Student: How does a binder grip a site where greasy side chains on strands lie beside glutamates, arginines and loops rich in proline and glycine? The target is a cupin domain-containing protein from an unclassified Rathayibacter, possibly just one domain of it, and the binder is a 94-residue minibinder.

Target: MAGGPGRRTEAYLFTAQPGQSDDVDFVHQGEEFVFVTEGTAMLTYADGASHTVSAGESITIETSRPHRWSVPADAGGAARYLLVTTPPGAPAG

Starting binder: QLRFAGYRDLLYRSPERAEEIARLYGEIGERADIPDATEEERAEFLRSFFRAMGGEPEDIEPIARNPELLRRLLRALARFYRSLARRLAEEAAQ

Co-folded model of the target and the binder:
Amino acid sequence: MAGGPGRRTEAYLFTAQPGQSDDVDFVHQGEEFVFVTEGTAMLTYADGASHTVSAGESITIETSRPHRWSVPADAGGAARYLLVTTPPGAPAG
Amino acid sequence: QLRFAGYRDLLYRSPERAEEIARLYGEIGERADIPDATEEERAEFLRSFFRAMGGEPEDIEPIARNPELLRRLLRALARFYRSLARRLAEEAAQ
């Protein structure tokens, strides 16, 4: 497989329904960019800070902070978002 | 015509490569012909984007259908990679 996961950024498109939330906090190396294409998603850090991100908006995440994504139960519909992660530094490091 | 030339090699966390990607997405995001492209042309760009980024293309049609959303995405990506380039340069200086 050309490129392999550790050699490039990765991109995912997620859909989450009202009331859905990540089960656990995520913590990882690198950087993360989220762009919401539909609806509204909420980012919550373990310390309680939260941010809403609506369609057409984006946020860059410090992934070393434990965090999770959710869609509020009272949201008017699903949220859809593009998530781009950058790899950690080279292993020789 | 929309063509994705995506950056595939950030393994070394290079500020120069991040800046190149930022420039690419910024230039594409400013193209006047995004609204004139067909939905299929925008979809092909998005499929190429996901594949070059190591992802699997799925559920791209809402973005492909909406030229303004695609333009906002490209501009946001340009901003993200520009900020990443700055952070990587600071990292290297420390």

Tutor: It has to cover nonpolar surface while accommodating the charges nearby. At the start, binder helices 2 and 4 lie against the target's strands, around F33, F35 and L82, while an early binder loop reaches target R8, E31 and P87. All structures and effects here are computed, not measured, and come from comparing how a structure predictor rates each interface.

Student: What does R79L do, in the binder's helix 4?

Tutor: The modelled interface deteriorates. The arginine only grazes target S58, and leucine finds no lasting partner. The binder shifts, with its F80 gaining target V84 but losing E31, and its F50 losing target A11. The cost may lie in that rearrangement.

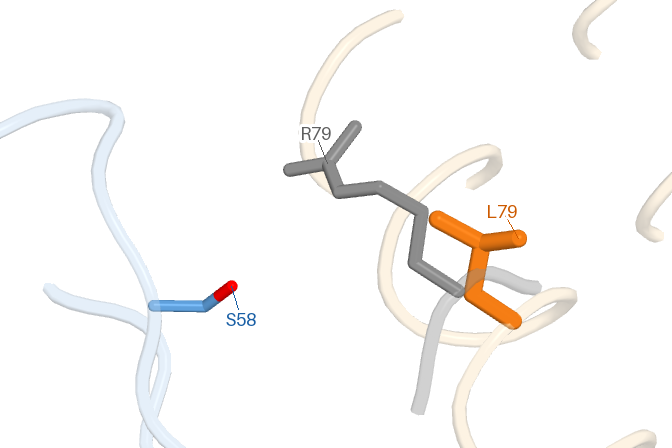
R79L near target S58, with the old side chain gray, the new one orange and target residues blue. Dashes in these pictures mark polar contacts in a single prediction; a bond that most other predictions lack is treated as absent in the text.

Student: And R8L, in the early loop?

Tutor: Predicted affinity is higher, and this mutant becomes the running best. Binder R8 lies against the target's own R8, putting like charges together. Leucine merely brushes target P87, so relief of repulsion is the likely benefit. The pose also adjusts, bringing binder F49 onto target V84.

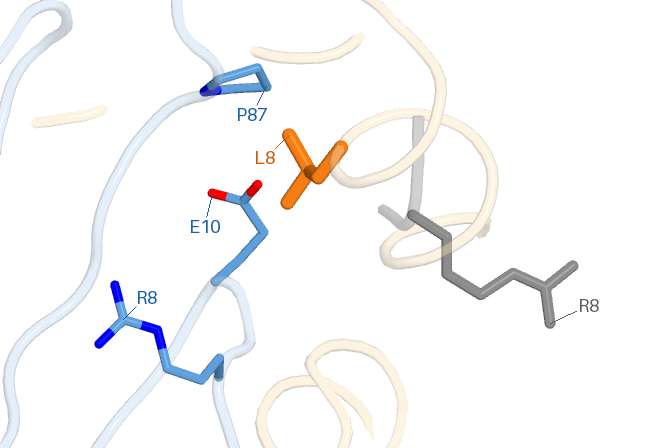
R8L with target R8, E10 and P87.

Student: With R8L in place, what about R51L in helix 2?

Tutor: Predicted binding is essentially unchanged, so R51 stays. Neither side chain keeps a contact with the target, which leaves the leucine nothing there to bury itself against.

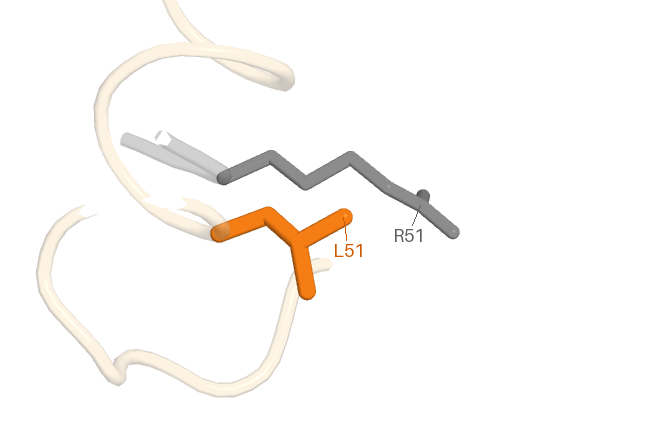
R51L, with no target residue near enough to be drawn.

Student: How does L69N in helix 4 fare?

Tutor: It is expected to be a much weaker binder. The leucine rests on target F35, whereas asparagine hydrogen-bonds to the backbone of target T37. The binder moves, and its F49 and F80 lose target V84 and E31 respectively. A polar bond seems a poor exchange for covering an aromatic ring.

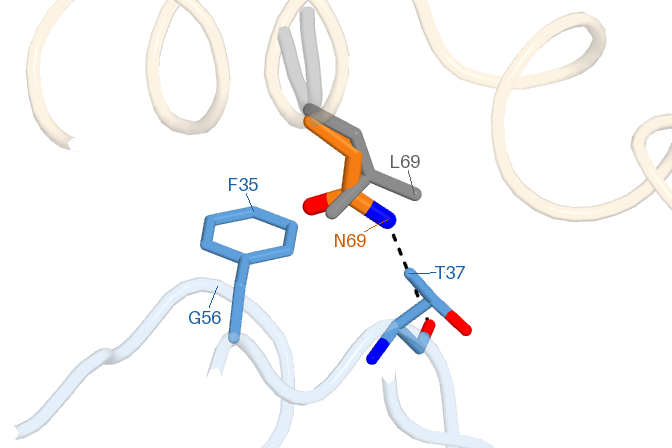
L69N with target F35, T37 and G56.

Student: What happens with L8F?

Tutor: The modelled interface is about as good as before, and leucine is retained. Phenylalanine settles against target T9 in a shifted pose, where leucine just brushes P87. That both neutral residues serve equally supports the idea that removing the positive charge is what counts.

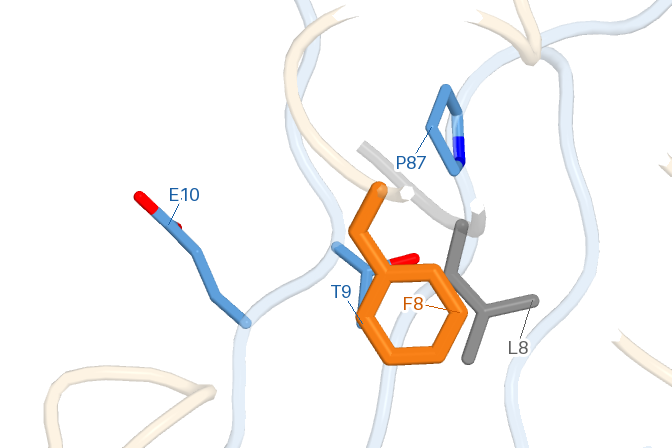
L8F with target T9, E10 and P87.

Student: What about R72N, in helix 4?

Tutor: Predicted affinity holds level, so the mutation is set aside. Arginine lies against target F35 and G56, and the shorter asparagine keeps only F35. The reach to G56 appears dispensable.

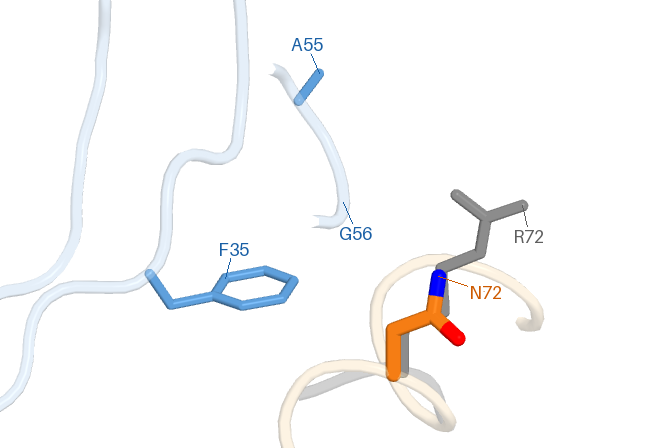
R72N with target F35, A55 and G56.

Student: And F80I, further along that helix?

Tutor: It is predicted to impair binding severely. The phenylalanine spreads across target E31, E32, F33, T60 and T86. With isoleucine, the complex cannot be placed reliably, so its contacts are unknown. A smaller, branched side chain probably cannot fill the space of a flat ring.

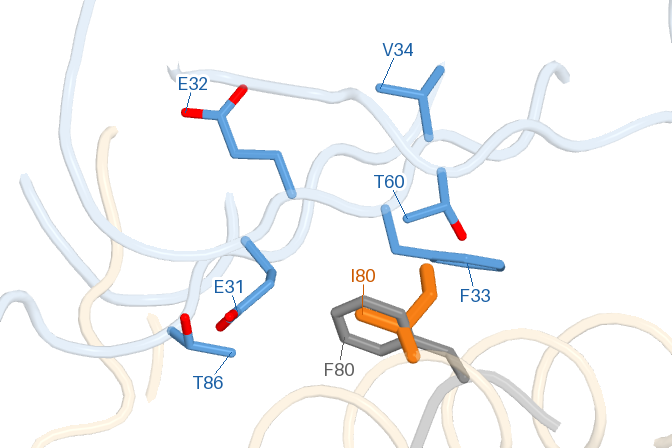
F80I laid onto the earlier design's pose, with target E31, E32, F33, V34, T60 and T86.

Student: What does L77E do, also in helix 4?

Tutor: Predicted affinity is lower. Glutamate touches target F33 just as leucine does, but brings a carboxylate to a nonpolar surface, where shedding water is likely costly. In the shifted pose, binder R13 gains contacts along target P87 to G89, while binder L73 loses target F33 and binder F49 loses target V84.

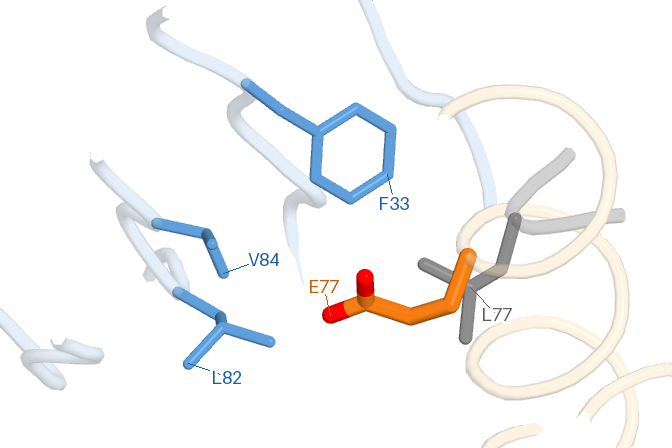
L77E with target F33, L82 and V84.

Student: How about R72I?

Tutor: It makes no real difference to predicted binding, and R72 remains. Like asparagine, isoleucine keeps target F35 and gives up G56. Charged, polar and nonpolar residues all serve here, suggesting a position at the rim of the patch.

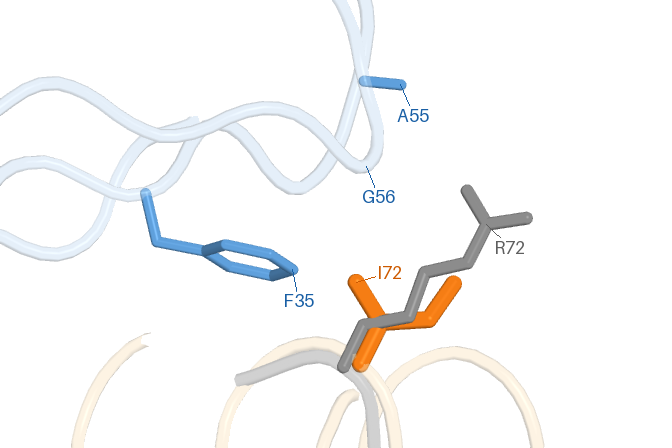
R72I with target F35, A55 and G56.

Student: What about S14P, in the early loop?

Tutor: The modelled interface improves, making R8L/S14P the running best. Neither serine nor proline holds on to the target, but their neighbours gain. Binder R13 now lies against target P87 and hydrogen-bonds to its backbone, and binder P15 meets target A90. Proline restricts backbone rotation, so it may hold the loop in a shape that suits the target.

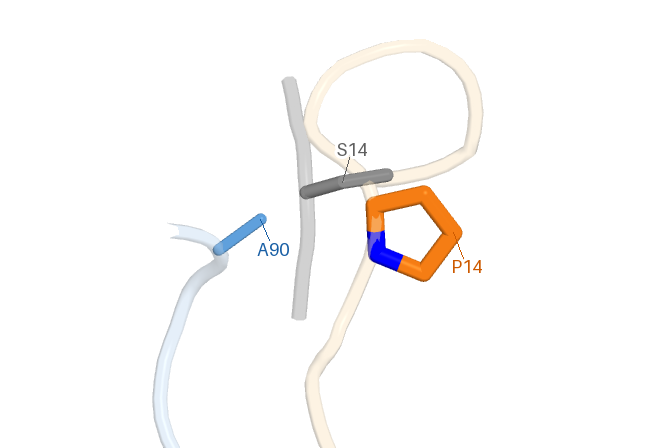
S14P with target A90, the old binder laid onto the new pose.

Student: How does L69N fare on this background?

Tutor: Again the modelled interface deteriorates sharply. Leucine's packing on target F35 gives way to glancing contact with F35 and T37. The binder shifts, and although hydrogen bonds form elsewhere, its R13 loses the salt bridge to target E31. Both backgrounds point to a need for nonpolar cover on F35.

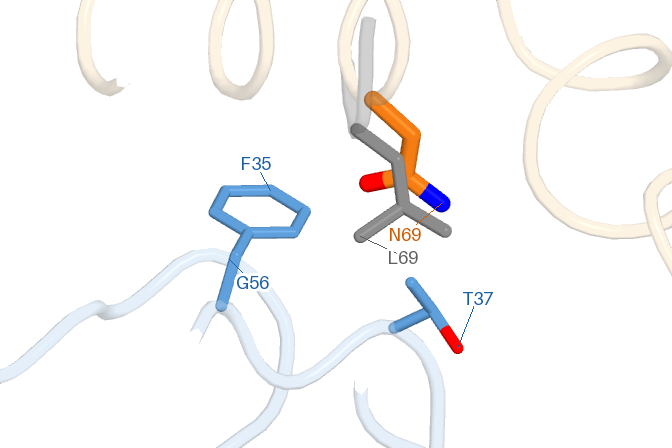
L69N in the S14P background, with target F35, T37 and G56.

Student: And Y25E, in helix 1?

Tutor: This mutant is expected to be a weaker binder. Tyrosine skims target T9, T86 and P87, while glutamate hydrogen-bonds to T9. As the pose moves, binder Y81 also bonds to T9, but binder Y12 leaves target P88 and binder R13 loses its salt bridge with target E31. The tyrosine may help support the loop's position.

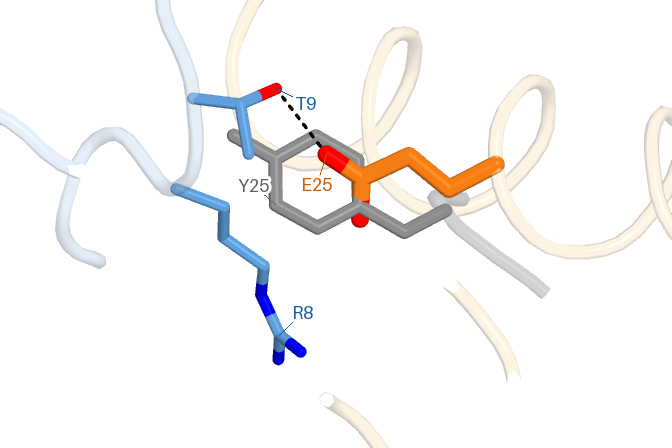
Y25E with target R8 and T9, the old binder laid onto the new pose.

Student: What does L10Y do in the early loop?

Tutor: Predicted affinity stays about the same, so it is not adopted. Leucine lightly touches target R7, R8, T9 and P87, and tyrosine is similarly loose, with E10 in place of T9. Binder L8 loses target T9 at no evident cost.

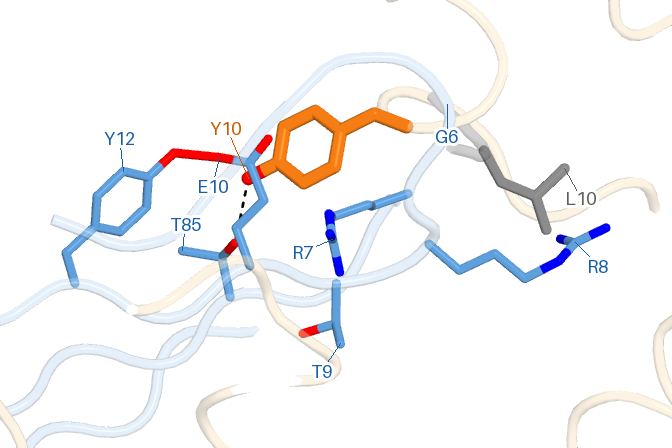
L10Y with target G6, R7, R8, T9, E10, Y12 and T85, the old binder laid onto the new pose.

Student: What about F80Y?

Tutor: Predicted affinity is far lower. Tyrosine keeps target F33 and T60, adds V84 and hydrogen-bonds to T86, but loses phenylalanine's contact with E31, and the binder adopts a different pose. Perhaps the hydroxyl cannot be housed in the original arrangement. Together with F80I, this suggests that neither hydrophobicity nor a ring alone is enough.

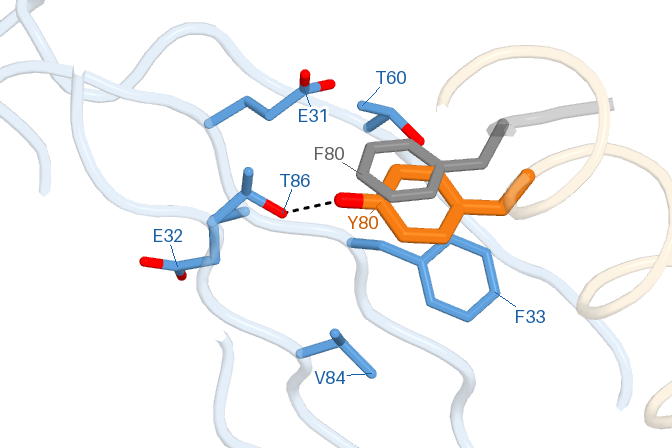
F80Y with target E31, E32, F33, T60, V84 and T86.

Student: And Y12F, in the binder's loop?

Tutor: The modelled interface is neither better nor worse, and tyrosine stays. Both rings lie on target P88. Phenylalanine also reaches A90, and binder L8 gains a backbone hydrogen bond with target T9. Rings commonly stack well on proline, and the hydroxyl seems unnecessary.

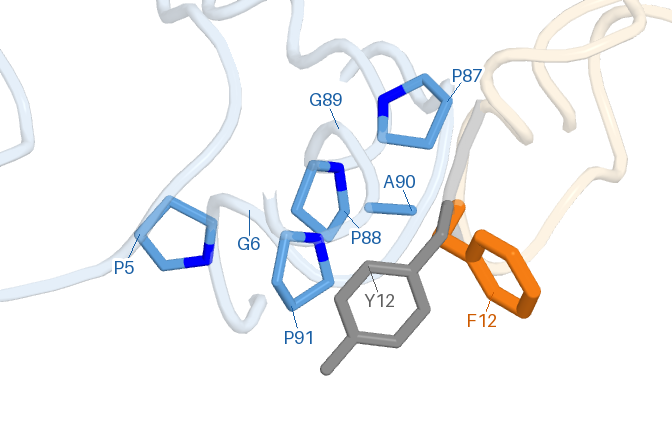
Y12F with target P5, G6, P87, P88, G89, A90 and P91.

Student: What does L77E do with S14P present?

Tutor: This time it is predicted to impair binding greatly. Glutamate again takes over leucine's contact with target F33, the pose shifts, and binder F49 loses target V84. Binder F4 and Y7 pick up target Y12 and E10, apparently without compensating. The contacts don't explain why the penalty is larger here.

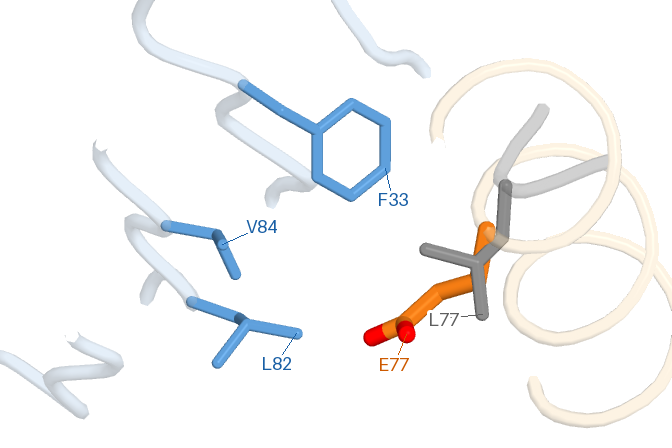
L77E in the S14P background, with target F33, L82 and V84.

Student: How about L73I, in helix 4?

Tutor: The modelled interface deteriorates. Leucine spans target F33, F35 and L82, while isoleucine misses F33, though binder A76 gains target F35. The two residues are isomers, so shape is the probable cause: isoleucine branches nearer the backbone, changing its reach and suiting a helix less well.

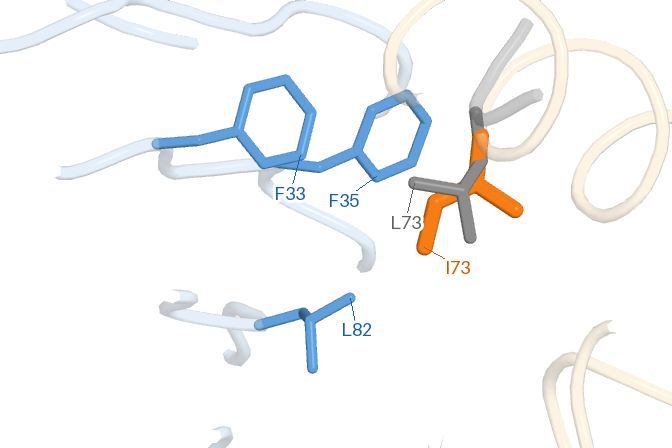
L73I with target F33, F35 and L82.

Student: And L10D?

Tutor: Predicted binding hardly changes, so leucine is kept. The pose shifts, and aspartate only grazes target R8 and P87, where leucine also brushes R7 and T9. No salt bridge forms with those arginines. Since tyrosine is tolerated too, this side chain seems to contribute little.

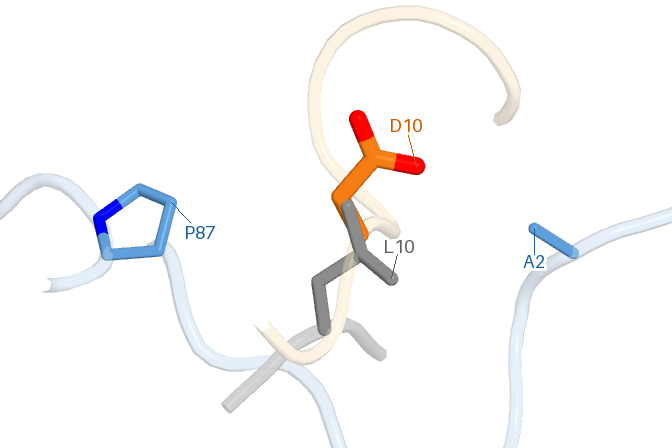
L10D with target A2 and P87.

Student: Which design comes out best overall?

Tutor: R8L/S14P, which has a confidently modelled interface and is expected to be a much stronger binder than the starting design.

Final binder: QLRFAGYLDLLYRPPERAEEIARLYGEIGERADIPDATEEERAEFLRSFFRAMGGEPEDIEPIARNPELLRRLLRALARFYRSLARRLAEEAAQ

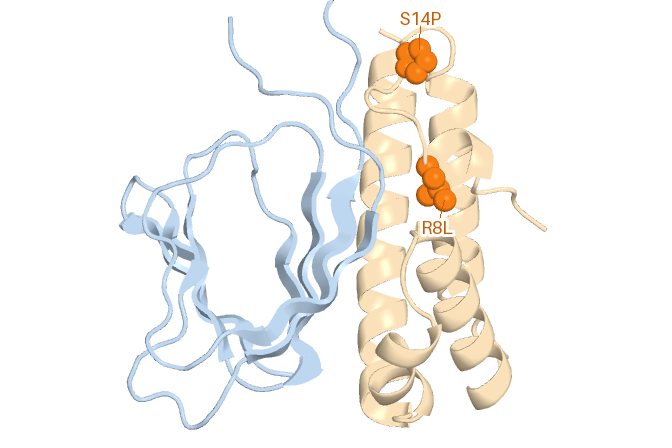
The whole final complex, with the target pale blue, the binder pale orange and the side chains that differ from the start as orange spheres.

Student: So what does this target want from a binder?

Tutor: The predictions favor closely fitted nonpolar side chains from helix 4 over the target's strands: leucine at 69 on target F35, leucine at 73 across target F33, F35 and L82, leucine at 77 on target F33, and phenylalanine at 80 among target E31, F33, T60 and T86. Binder F49, F50 and M53 extend that cover, and binder R13 and R87 form salt bridges with target E31, though none of these is mutated directly.

In the binder's loop, the predictions favor a neutral residue at 8 and proline at 14, with either tyrosine or phenylalanine at 12 against target P88. Binder positions 10, 51 and 72 tolerate the substitutions tried, while Y25 and R79 are better kept despite their light contacts. They disfavor a positive charge facing target R8, polar or charged replacements at 69 and 77, and even modest changes of shape at 73 and 80. A new hydrogen bond is not predicted to pay when it comes with the loss of the existing fit.